# Reshaping a minibinder for an ArsR family regulator

The starting design is an 85-residue minibinder that lays two helices against a largely helical patch of its target, a DNA-binding ArsR family transcriptional regulator from Nonomuraea.

Target sequence: MTALHPTREQIQLVEVLAALGHPVRAQIVRTLSAQPPDTEMFCGSVLPDVPKSTLTNHWRVLREAGVIVQRPEGRKLFITLRRADLDARFPGLLDLVVQESHAM

Starting binder: SSFREEIAQAVLAFRIARRYFRQQRGRPGYDARAEIRLYRQMRERFVEIAGSEEAADRLIRGIEGDRDELKEELREVERERRAAQ

Here is the predicted structure of the unmutated complex.
Amino acid sequence: MTALHPTREQIQLVEVLAALGHPVRAQIVRTLSAQPPDTEMFCGSVLPDVPKSTLTNHWRVLREAGVIVQRPEGRKLFITLRRADLDARFPGLLDLVVQESHAM
Amino acid sequence: SSFREEIAQAVLAFRIARRYFRQQRGRPGYDARAEIRLYRQMRERFVEIAGSEEAADRLIRGIEGDRDELKEELREVERERRAAQ
Repeated sequence: MTALHPTREQIQLVEVLAALGHPVRAQIVRTLSAQPPDTEMFCGSVLPDVPKSTLTNHWRVLREAGVIVQRPEGRKLFITLRRADLDARFPGLLDLVVQESHAM
Repeated sequence: SSFREEIAQAVLAFRIARRYFRQQRGRPGYDARAEIRLYRQMRERFVEIAGSEEAADRLIRGIEGDRDELKEELREVERERRAAQ
């Protein structure tokens, strides 16, 4: 079953901010941001110290807001940051999210 | 507590929004109406958490002040919510 991903034009700023207004989700974005553009990460590698059942909900919230793409491959789930979409819709926002999370 | 966690999340989102639009005001395509709409949407979330528009506005003013102001407003709003139970 294919998970729902909003198009670039469907991404709303308030939904992105709500999704990123959580320490765990901000940390996920920081981890993904540190990778080269369009890098896929196996979901189990992103925050290995956080319980997988907790992360499942966070993946869904980030996906539905348009922050990440989930790509299933066999029994694995790969995660990509939607950097190009976020940068096109909200220039500079991603950089602020990284900075604000560190200032906590 | 659920209140403390929800407020912390809303505060983080609000601070990011403020910095984002501060930077956008210096860029082509800045839309002041979009900024106002966003703050109205975010204020609605604070009202839901705090239980009144008055309490929400106090919290938002505390965010715009310093950390001691926000801490004081959080304690006051939390006390008011507990007393209303």

On the binder's first helix, Q9 and L12 lie by target G21, A13 and I16 cover target L17, and Y20 reaches a hydrophobic cluster around target F90. The second helix brings L38, Q41 and M42 to the patch formed by target L13, V14 and L17. All structures here are predictions, and every verdict on binding is computed from them, not measured.

## Y20→F + R27→Y

Binder Y20 nestles among target L13, F90, L93 and L96, while binder loop residue R27 grazes target P91. What happens when the first loses its hydroxyl and the second turns aromatic?

The mutant is predicted to bind worse than the start. F20 keeps the same neighbours, and Y27 finds no lasting partner. The hydroxyl may matter, but either swap could be responsible.

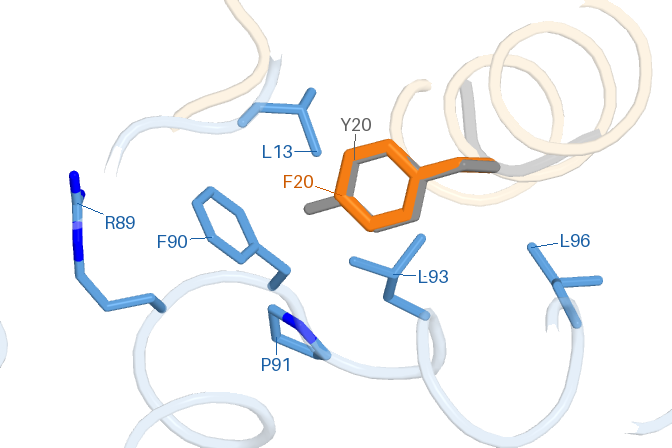
Y20→F near target L13, F90, L93 and L96, with the old side chain gray, the new one orange and target residues blue. In every panel, a dashed line is a polar contact in that particular model; some don't hold up in repeat predictions, and the text doesn't count them.

## Q9→W

Binder Q9 rests against target G21 and H22. Does a broad indole ring change things here?

The swap is predicted to be tolerated, without gain, so the start remains the current lead. W9 touches the same residues, while binder L12 loses target G21 and binder Y20 loses target L96. The site seems to have room for bulk without rewarding it.

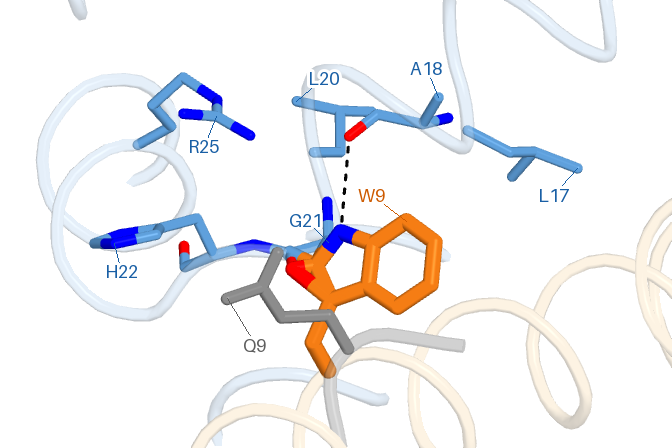
Q9→W beside target G21, H22 and R25.

## R19→Q

Binder R19 leans on target L96, hydrogen-bonds to Q99 and forms a salt bridge with E100. How does neutral glutamine compare?

Predicted binding is about the same. Q19 retains only the contact with target L96, which binder Y20 no longer touches. This suggests that the arginine's polar links contribute little.

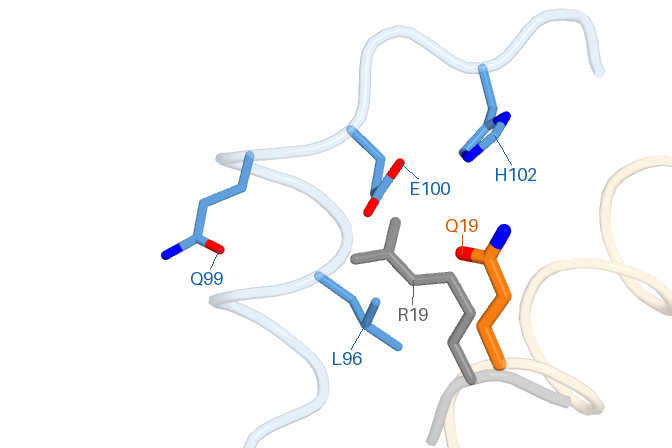
R19→Q with target L96, Q99 and E100.

## Y20→L

The ring of binder Y20 meets target L13, F90, L93 and L96. How does leucine, also hydrophobic, fare in that company?

Predicted binding is far weaker. The leucine misses target F90, and the binder shifts, picking up contacts with target P23 and M104. Among other losses, binder Q24 gives up its hydrogen bond to the backbone of target P91. The ring's reach probably helps seat the whole helix.

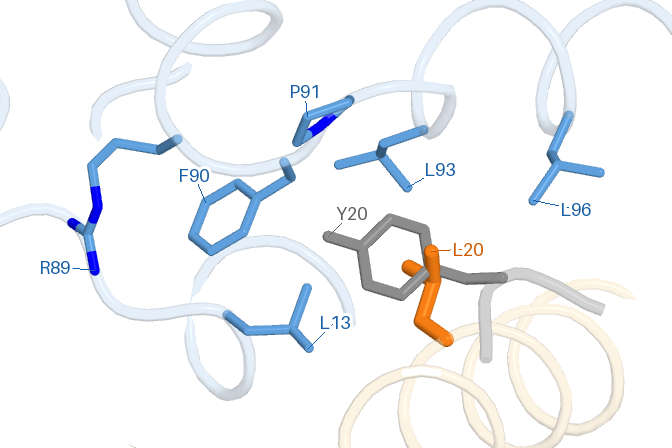
Y20→L among target L13, F90, L93 and L96.

## Y20→V + R27→V

Suppose valine replaces both binder Y20, in the cluster around target F90, and binder R27, at the fringe of target P91. What follows?

This mutant is expected to be a much weaker binder. It cannot be placed reliably on the target, so there are no new contacts to read. Valine is plausibly too short at position 20, although the loop swap may contribute.

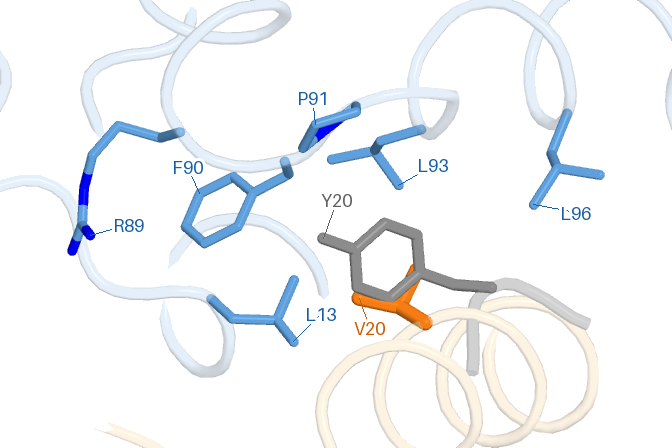
Y20→V with target L13, F90, P91 and L93.

## R19→V

Binder R19 reaches target L96, Q99 and E100. What does a compact, nonpolar valine do in its place?

The swap is predicted to be damaging. V19 touches only target L96, but so did the tolerated glutamine, so the missing salt bridge is not a sufficient explanation. Valine branches right beside the backbone, which may suit this helix poorly.

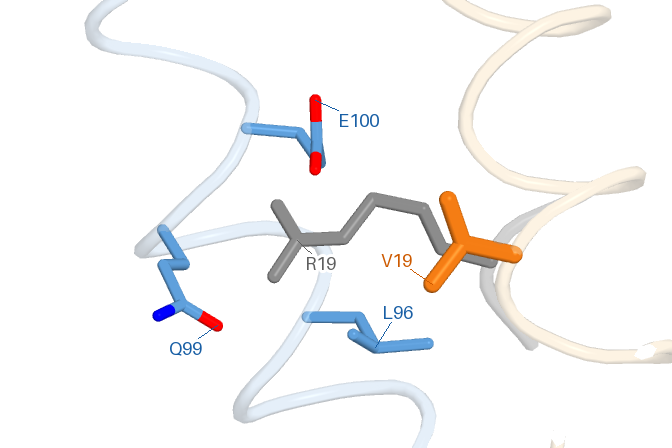
R19→V facing target L96, Q99 and E100.

## Q9→E

Glutamate keeps the shape of binder Q9, which lies on target G21 and H22, and adds a negative charge. Does that matter?

The mutant is predicted to bind better and becomes the current lead, so E9 is carried forward. Its partners are still target G21 and H22, leaving the gain unexplained by direct contacts. Attraction to the positively charged target R25 nearby is one possibility.

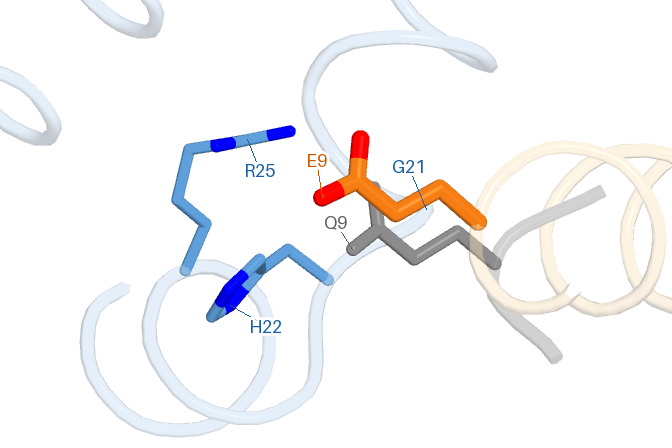
Q9→E beside target G21, H22 and R25.

## R19→F

In the current lead, binder R19 touches just target L96. How does phenylalanine fare against that leucine?

Predicted binding is weaker. F19 keeps the contact, and binder Y20 even gains contact with target G92 and a hydrogen bond to the P91 backbone. These changes do not explain the decline, though a rigid ring may fit less easily than a flexible chain.

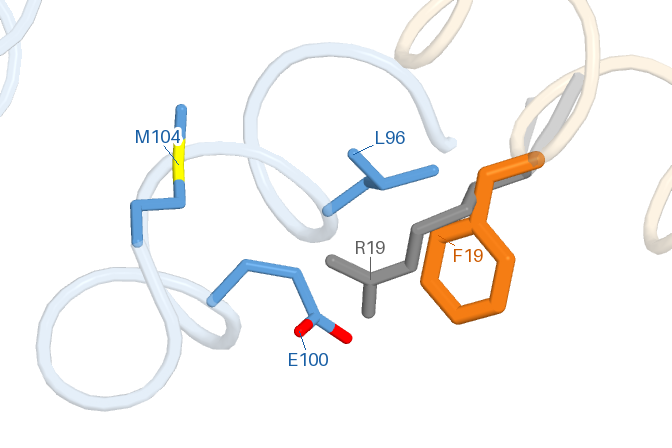
R19→F with target L96, E100 and M104.

## Y20→L with E9 present

Binder Y20 now sits against target L13, F90 and L93. Does leucine behave differently with E9 in place?

Again the mutant is predicted to bind far worse, this time with no dependable docking position. The glutamate apparently cannot compensate for losing the tyrosine.

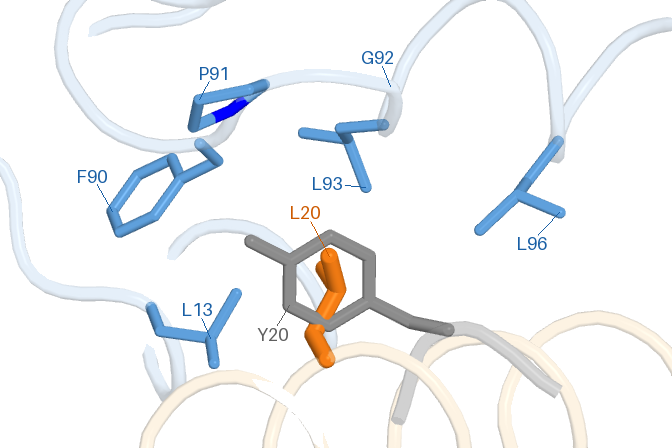
Y20→L near target L13, F90, G92 and L93.

## L38→E

On the second helix, binder L38 covers target L13, V14 and L17. What does a negative charge do here?

The swap is predicted to be severely damaging. E38 touches target L13 and hydrogen-bonds to the V14 backbone, but loses L17. That bond probably cannot repay the lost packing and the cost of pulling a carboxylate out of water onto a greasy surface.

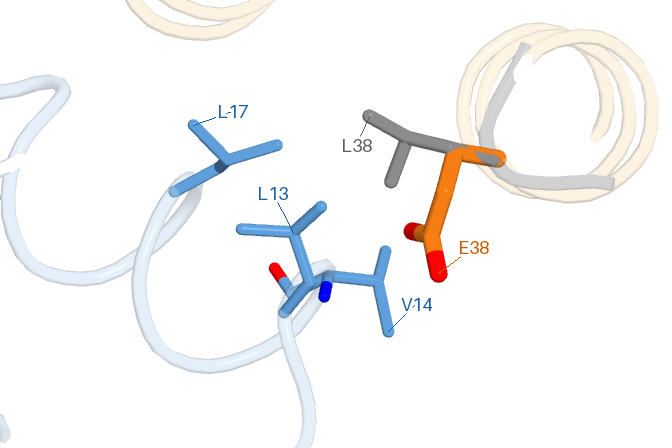
L38→E against target L13, V14 and L17.

## R19→L

Binder R19 still rests on target L96. What if it becomes a leucine too?

Predicted binding is essentially unchanged, and the current lead keeps its arginine. L19 contacts target L96 and E100. Like arginine and glutamine, leucine is nonaromatic and comfortable in helices, which may matter more here than charge.

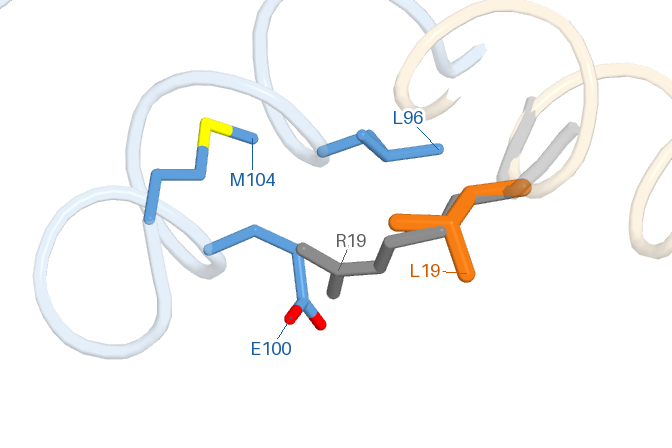
R19→L with target L96, E100 and M104.

## L38→F

Phenylalanine offers a larger nonpolar surface where binder L38 meets target L13, V14 and L17. How does the patch respond?

The mutant is expected to be a far weaker binder. F38 keeps target V14 and L17 but loses L13. Contacts change on the first helix as well: binder L12 leaves target H22, and binder I16 trades target L20 for E100. Shape therefore seems to matter alongside hydrophobicity.

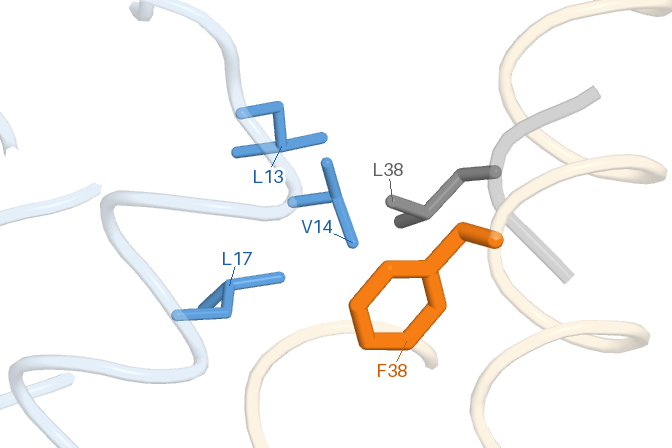
L38→F against target L13, V14 and L17.

## L12→A + Y20→A

Binder L12 touches target G21 and H22, and binder Y20 touches target L13, F90 and L93. What comes of trimming both to alanine?

Predicted binding is much weaker, and no trustworthy bound arrangement emerges. Losing the tyrosine could be enough, given the single swaps at position 20, so this says little about position 12.

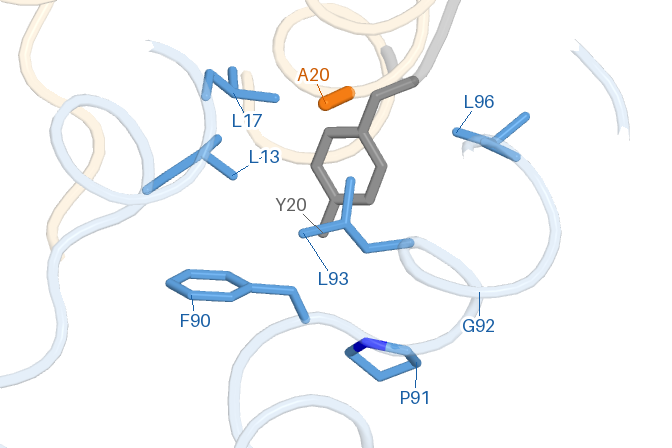
Y20→A among target L13, F90 and L93.

## I16→L + Y20→L

Binder I16 lies against target L17 and L20, a helical turn from where binder Y20 meets target L13, F90 and L93. How do leucines at both positions fare?

The pair is predicted to be highly damaging, and the binder's placement is uncertain. The swap at 16 does not rescue leucine at 20, though its own effect remains unknown.

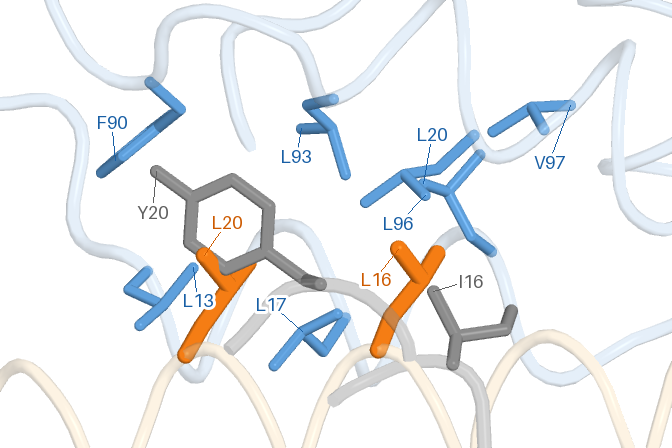
I16→L + Y20→L with target L13, L17, L20, F90 and L93.

## L12→R + F21→Y

Binder L12 sits by target G21 and H22, while binder F21 touches target L13. What happens when both become more polar?

The pair is predicted to be advantageous and joins E9 in the current lead. R12 lies along target G21 and P23 and hydrogen-bonds to the G21 backbone. Binder Y21 stays on target L13, while binder I16 loses target L20. The new hydrogen bond is a plausible source of the gain, but neither swap is tested alone.

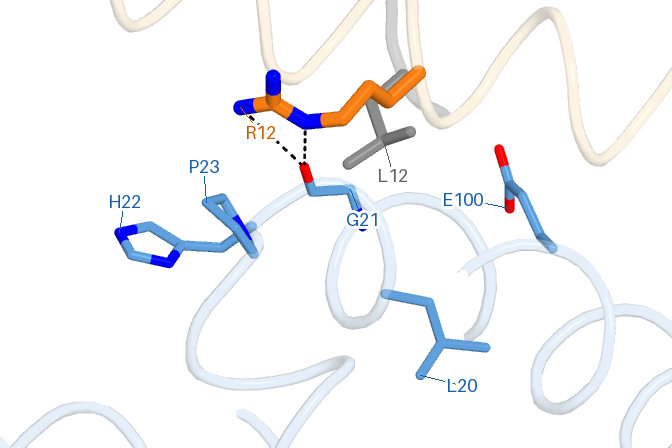
L12→R beside target G21, H22 and P23.

## E9→W + L38→V

Binder E9 now forms a salt bridge with target R25 besides touching G21 and H22, and binder L38 spans target L13, V14 and L17. What if the first grows and the second shrinks?

The mutant is predicted to bind far worse. W9 meets target H22, P23 and A26 without the salt bridge, and V38 reaches only target V14. Binder R12 turns toward target E100 and S101, and binder Q24 loses its bond to target P91. Lost charge pairing and thinner packing may both contribute.

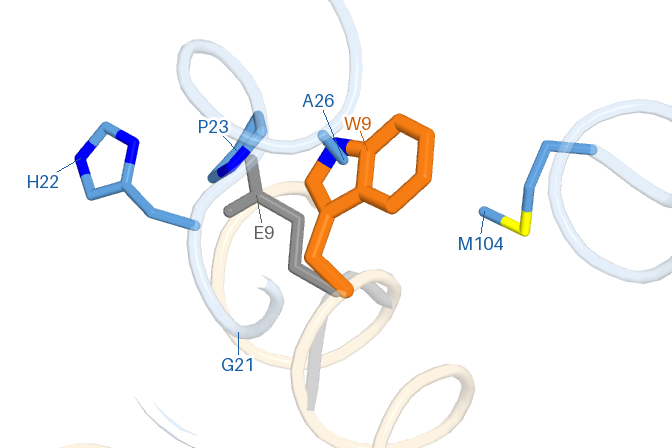
E9→W near target H22, P23 and A26, with the old binder laid onto the new pose.

## What the predictions favor

The best design overall carries Q9→E + L12→R + F21→Y. It is predicted to bind far better than the start, with a confidently modelled interface.

Final binder: SSFREEIAEAVRAFRIARRYYRQQRGRPGYDARAEIRLYRQMRERFVEIAGSEEAADRLIRGIEGDRDELKEELREVERERRAAQ

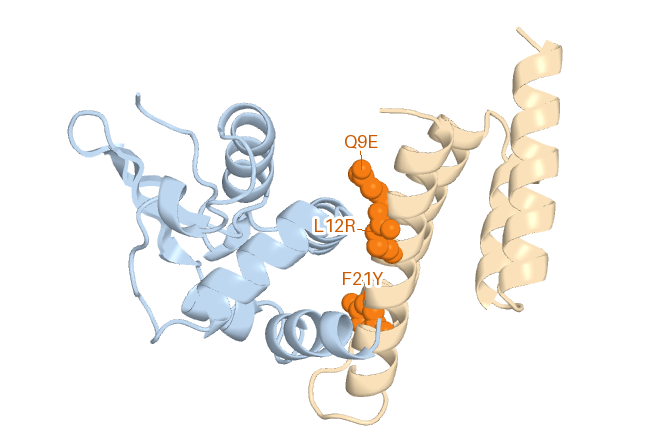
The final complex, with the target pale blue, the binder pale orange and the side chains from Q9→E + L12→R + F21→Y as orange spheres.

The predictions favor a closely fitted hydrophobic core, with binder Y20 against target L13, F90 and L93, and binder L38 across target L13, V14 and L17. Binder A13, I16 and M42 also cover target L17, and binder Q24 bonds to the backbone of target P91, though none of these is tested alone.

At the edge near target G21, they favor polar partners: glutamate at binder position 9, within reach of target R25, and arginine at 12, supported only in combination with tyrosine at 21. Binder position 19 is more permissive, accepting arginine, glutamine or leucine. The predictions argue against valine or phenylalanine at 19, a negative charge or an aromatic ring at 38, and smaller aliphatic side chains in place of the tyrosine at 20.